# Variants of an antibody Fv directed at a GNAT family N-acetyltransferase

The target was a GNAT family N-acetyltransferase from Bacillaceae.

Target sequence: MKFIFLDFDVIKGEEIDLHLMKTVPGNKDKNWVPAYHFNISLSGLSKPIGKIDIRIGYNENLYYGGHIGYSVNEQYRGNHYAAKAVWLLRKVAHAHEMEKLFITCNPDNIASRKTCEYVGANLLEIVDVPKENEMYQRGEKEKCIYEWVCT

Starting Fv, with heavy chain (HC) and light chain (LC) each numbered sequentially: VH: EVQLVQSGAEVKKPGASVKVSCKASGYTFKRHWVHWVRQAPGQGLEWIGGIFAFDGKPKYRQKFQGRVTMTADTSTSTVYMELSSLRSEDTAVYYCARPRPLSPYATGPKDGEVWGQGTLVTVSS VL: DVQVTQSPSSLSASVGDRVTITCRSSQSVPVLIGSSLLSWYLHKPGKAPQLLIYEASKRASGVPDRFSGSGSGTDFTLTISSLQPEDFATYYCMQLSFVVLTFGQGTKVEIK

Nothing here was measured; all structures and effects on binding were predicted by computation.

## Step 1: LC I33F

LC I33, in CDR-L1, made no consistent contact with the target. Placed in the starting design, I33F shifted predicted binding favorably. The new ring lay against target E60 and Y63, suggesting that a larger, flatter side chain reached a surface the isoleucine had missed. HC P104 loosened from those same residues, LC F98 left target L123, and HC D55 came near the like-charged target E117. This variant became the template, the design on which further mutations were made.

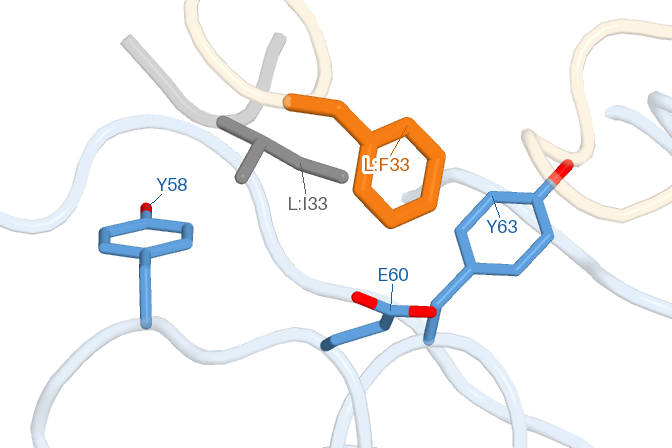
LC I33F with target Y58, E60 and Y63, showing the old side chain in gray, the new one in orange and target residues in blue. Throughout, dashed lines are the polar contacts of just the one model drawn; the description keeps to bonds found in a majority of the models.

## Step 2: HC F52W

HC F52, in CDR-H2, rested against target L123, E125 and I126. With F52W, computed affinity was greatly diminished versus the template. The variant could not be placed reliably on the target. The bulkier indole may not have fitted where the phenyl ring met this strand. The template was kept.

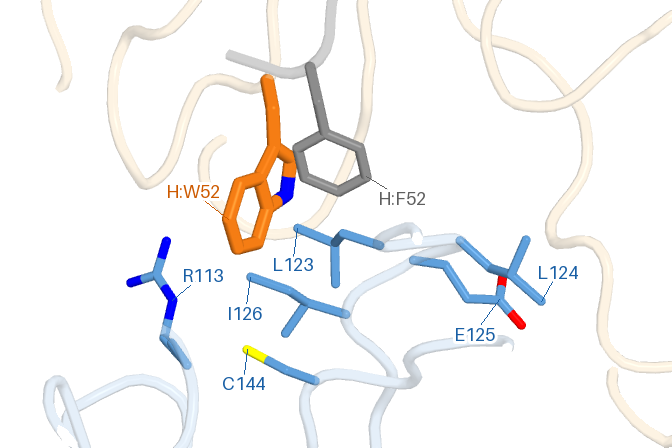
HC F52W with target R113, L123, L124, E125, I126 and C144.

## Step 3: HC R31Y and LC F98H

HC R31, in CDR-H1, touched target I126 and formed salt bridges with D128 and E142, while LC F98, in CDR-L3, lay against target E147. The R31Y and F98H variant was predicted to leave the Fv about as able to bind as before. HC Y31 contacted target I126 and E142, hydrogen bonding to the latter. LC H98 hydrogen bonded to target E147 and touched V149. The new bonds may have offset the lost salt bridges, although the separate effects were unresolved. Neither mutation was carried forward.

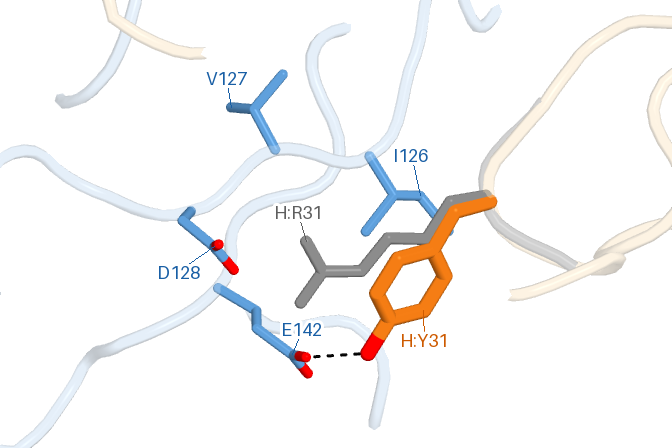
HC R31Y with target I126, V127, D128 and E142.

## Step 4: HC P104G

HC P104, in CDR-H3, only grazed target E60 and Y64. Were P104G adopted, the prediction indicated, the target would be held far more weakly. No dependable binding mode emerged. Such slight contacts hardly explained the loss, so proline's restraint of the loop backbone was the likelier contribution. Proline was retained.

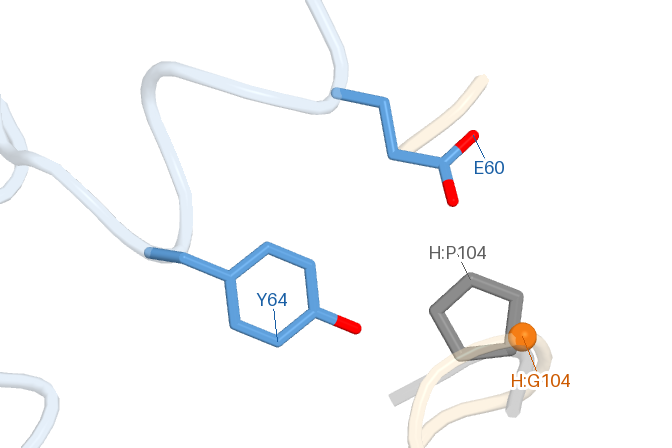
HC P104G, overlaid on the template's pose, with target E60 and Y64.

## Step 5: HC R31K and HC S103A

R31K altered the HC arginine that touched target I126 and paired with D128 and E142. S103A altered a CDR-H3 serine that hydrogen bonded to target Y64 and, through its backbone, to E125. The expected effect on affinity was strongly detrimental. The complex was too uncertain for contacts to be assigned. Alanine lacks the hydroxyl and lysine the broad guanidinium group, and either loss could have mattered. The template was unchanged.

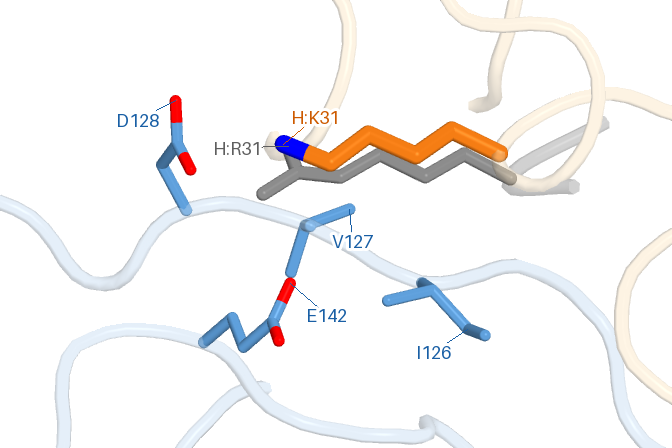
HC R31K, overlaid on the template's pose, with target I126, V127, D128 and E142.

## Step 6: HC P104M

P104M put a long, flexible side chain in place of the HC proline that brushed target E60 and Y64. This mutation sharply worsened modelled binding, and no trustworthy pose was obtained. Since glycine and methionine fared alike, the position probably depended on proline's ring to shape CDR-H3 more than on side-chain bulk. The mutation was set aside.

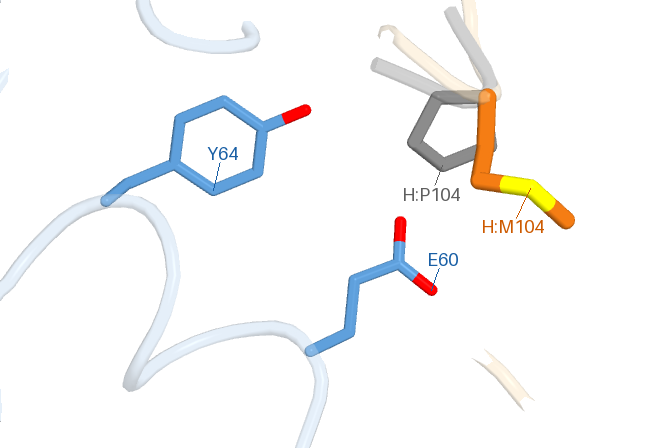
HC P104M, overlaid on the template's pose, with target E60 and Y64.

## Step 7: HC K30Y and LC S97D

HC K30, in CDR-H1, only skimmed target I126, and LC S97, in CDR-L3, had no stable partner on the target. Introduced together, K30Y and S97D gave a large favorable shift in predicted binding. HC Y30 settled against target I126 and hydrogen bonded to E142. LC D97 formed a salt bridge with target K100, although it also sat near the acidic E147. Two largely idle positions had gained complementary partners, which plausibly explained the result, but neither could be credited alone. This variant became the template.

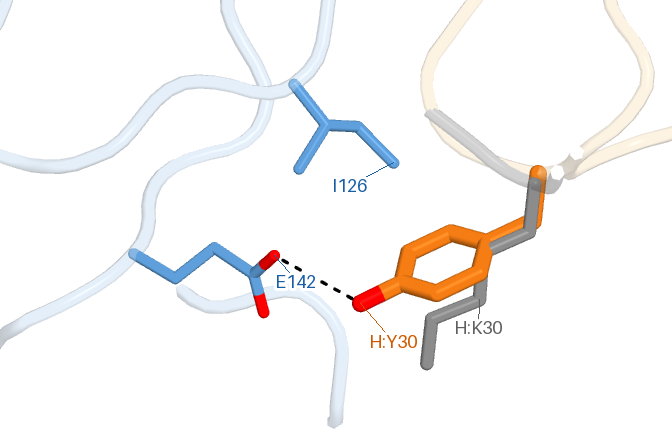
HC K30Y with target I126 and E142.

## Step 8: HC L102R

HC L102, in CDR-H3, contacted target L124 and made a backbone hydrogen bond to E125. With L102R, computed affinity fell far below that of the template. Arginine preserved both interactions. Elsewhere, HC S103 reached target V127, LC F98 moved from target E147 to N122, and LC D97 drew away from target E147. These contacts did not explain the decline, though a charge placed against a hydrophobic leucine may have been costly to desolvate. HC L102 was retained.

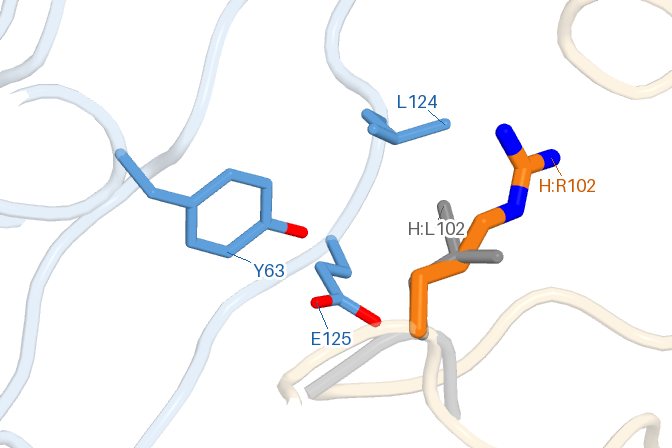
HC L102R with target Y63, L124 and E125.

## Step 9: HC R31L and HC Y105T

HC R31 now lay against target I126 and E142 and bridged to D128 and E142. HC Y105, in CDR-H3, rested on target Y64 and P130. The R31L and Y105T variant was expected to leave the Fv much less able to bind. Its position on the target was unresolved. Leucine cannot form salt bridges and threonine covers less surface than tyrosine, so either change could have been responsible. Neither was kept.

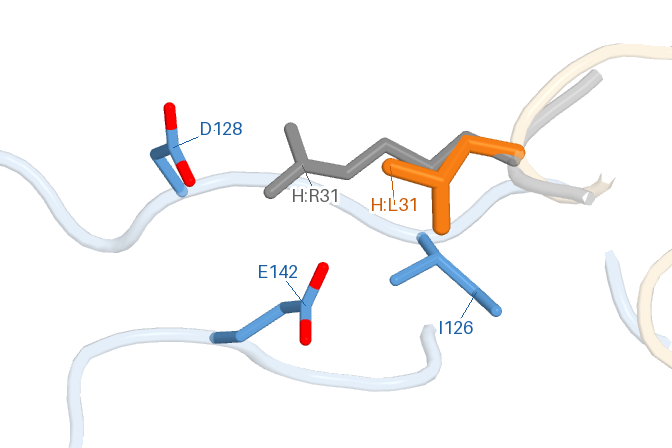
HC R31L, overlaid on the template's pose, with target I126, D128 and E142.

## Step 10: HC D55L and LC F33I

HC D55, in CDR-H2, sat near the like-charged target E117, and LC F33 by now contacted target Y58, E60 and Y63. If D55L and F33I were adopted, the target was predicted to be held much more weakly. HC L55 touched target L123, and LC I33 touched target Y63 and F102. LC L32 lost target Y63 and LC D97 lost its salt bridge to target K100, while HC P104 regained target E60 and Y63 and LC F98 met target N122. Losing the ring and the salt bridge may have outweighed any relief of repulsion, consistent with step 1, but the effect of HC D55L alone remained unknown. The template stood.

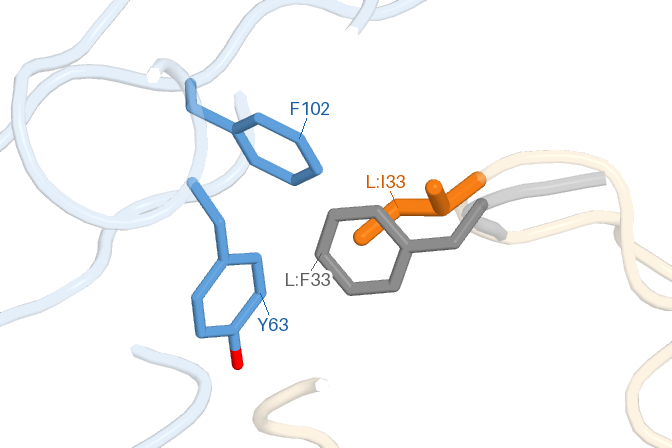
LC F33I with target Y63 and F102, the template overlaid on the variant's pose.

## Step 11: LC F98G

F98G removed the CDR-L3 ring that lay against target L124 and E147. Essentially no effect on affinity was predicted. Glycine made only glancing contact with those residues, while HC K57 gained contact with target E117 and HC S103 with target V127. Either the ring contributed little or these adjustments compensated for it. The template kept phenylalanine.

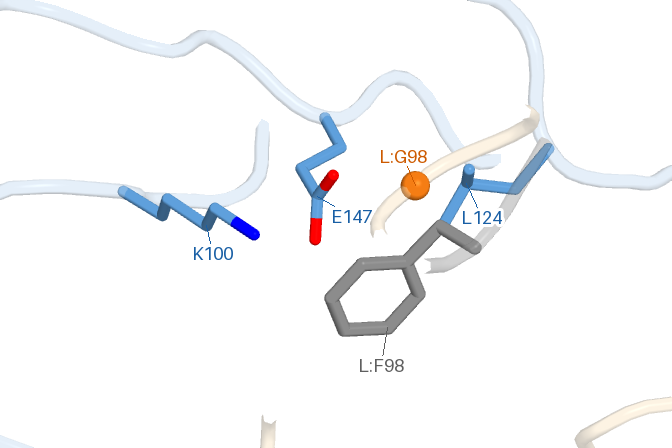
LC F98G with target K100, L124 and E147.

## Step 12: HC K57H and HC L102Y

HC K57, in CDR-H2, scarcely reached target E117, while HC L102 touched target L124 and bonded through its backbone to E125. K57H with L102Y greatly worsened modelled binding, and no credible arrangement of the complex resulted. Together with step 8, this suggested that HC position 102 tolerated larger, more polar side chains poorly, although the histidine could also have contributed. Both mutations were dropped.

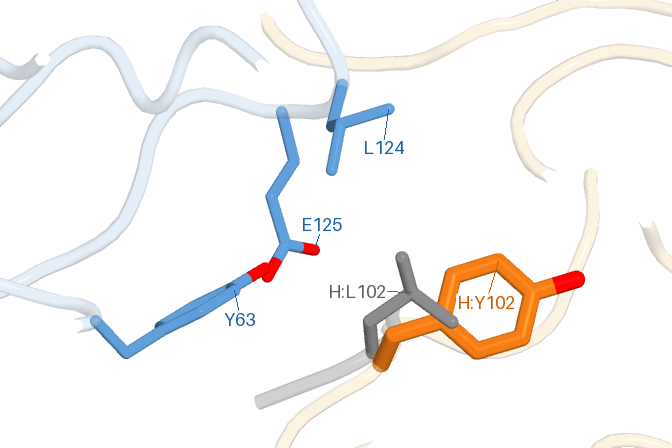
HC L102Y, overlaid on the template's pose, with target Y63, L124 and E125.

## Step 13: HC W33Y and HC Y105S

HC W33, in CDR-H1, hydrogen bonded to the backbone of target L123 and L124, and HC Y105 covered target Y64 and P130. In the template, W33Y and Y105S produced a large unfavorable shift in predicted binding. Neither new residue held a steady contact, and the Fv moved on the target. Tyrosine probably could not reproduce the indole's hydrogen-bond geometry, nor serine the reach of an aromatic ring, but the two effects were not separated. The template was retained.

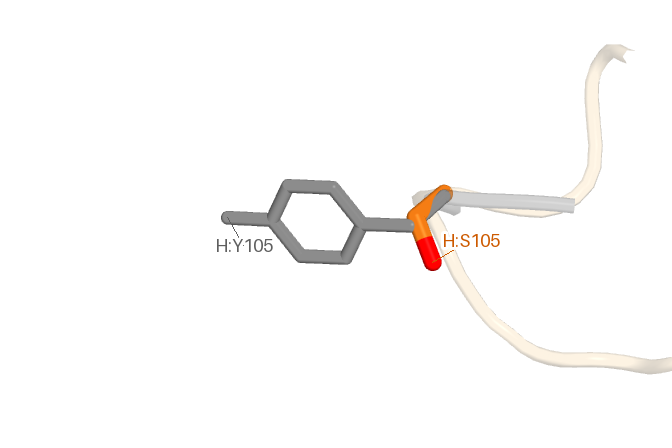
HC Y105S, the template overlaid on the variant's pose, with no target residue near enough to draw.

## Step 14: LC F33Y

F33Y added a hydroxyl to the CDR-L1 ring that contacted target Y58, E60 and Y63. Computed affinity was severely diminished versus the template. No reliable structure was available to show why, but the hydroxyl may have crowded the site or been buried without a partner. Phenylalanine stayed.

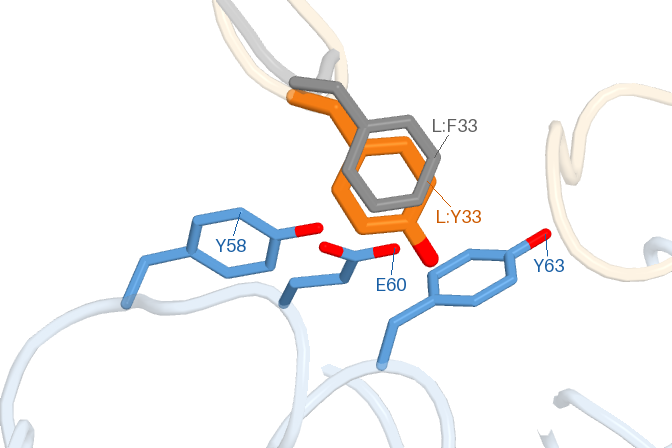
LC F33Y, overlaid on the template's pose, with target Y58, E60 and Y63.

## Step 15: HC R31K

R31K, this time alone, replaced the HC arginine that lay against target I126 and E142 and paired with D128 and E142. The variant was predicted to leave the Fv far less able to bind. Lysine kept both salt bridges and the target I126 contact but no longer packed against E142, and HC L102 lost its contact with target L124. Charge alone therefore seemed insufficient, and the flat guanidinium group may have supplied a better fit. The mutation was not adopted.

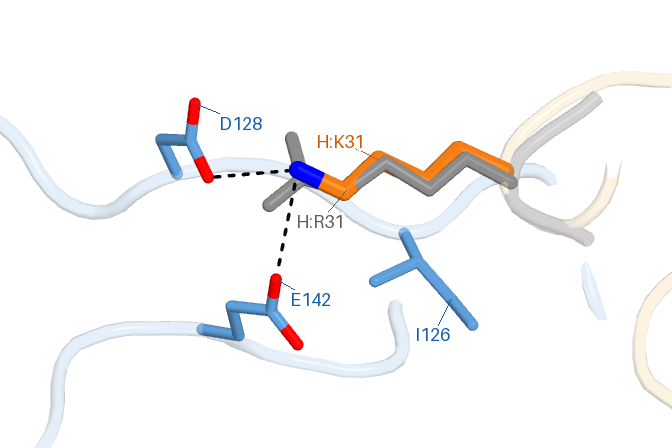
HC R31K with target I126, D128 and E142.

## Final design: HC K30Y, LC I33F and LC S97D

The template from step 7 ranked best overall, with far better predicted binding than the start and a confidently modelled interface.

Final sequence: VH: EVQLVQSGAEVKKPGASVKVSCKASGYTFYRHWVHWVRQAPGQGLEWIGGIFAFDGKPKYRQKFQGRVTMTADTSTSTVYMELSSLRSEDTAVYYCARPRPLSPYATGPKDGEVWGQGTLVTVSS VL: DVQVTQSPSSLSASVGDRVTITCRSSQSVPVLFGSSLLSWYLHKPGKAPQLLIYEASKRASGVPDRFSGSGSGTDFTLTISSLQPEDFATYYCMQLDFVVLTFGQGTKVEIK

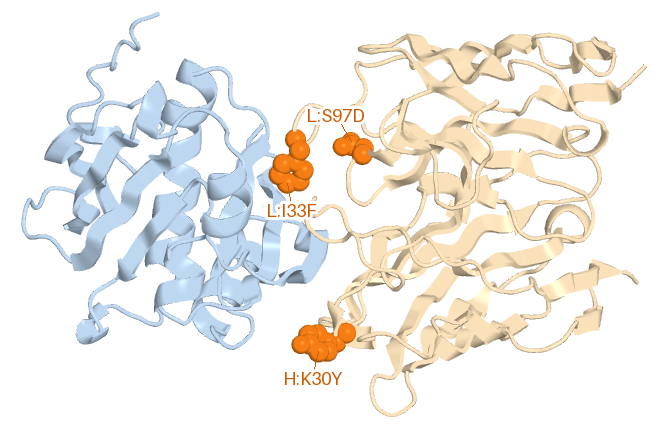
The whole final complex, with the target in pale blue, the Fv in pale orange and side chains differing from the start as orange spheres.

## What the predictions favored

The modelled interface centered on the target strand from L123 to D128. HC W33 bonded to its backbone, HC F52, F54 and L102 supplied hydrophobic contact, and the backbones of HC L102 and S103 engaged target E125. HC S103 and Y105 met target Y64.

Around this core, the predictions favored phenylalanine over isoleucine or tyrosine at LC 33, facing target Y58, E60 and Y63. They also favored, as a pair, a hydrogen-bonding aromatic at HC 30 beside target I126 and E142 and an acid at LC 97 opposite target K100. At HC 31, arginine was preferred to lysine, although tyrosine was tolerated alongside LC F98H. LC 98 appeared permissive, accepting even glycine.

The predictions argued against enlarging HC F52, placing arginine at HC 102, or exchanging HC P104 for a flexible residue. They also disfavored shrinking HC W33 or Y105 and placing tyrosine at HC 102, though that evidence came only from paired mutations.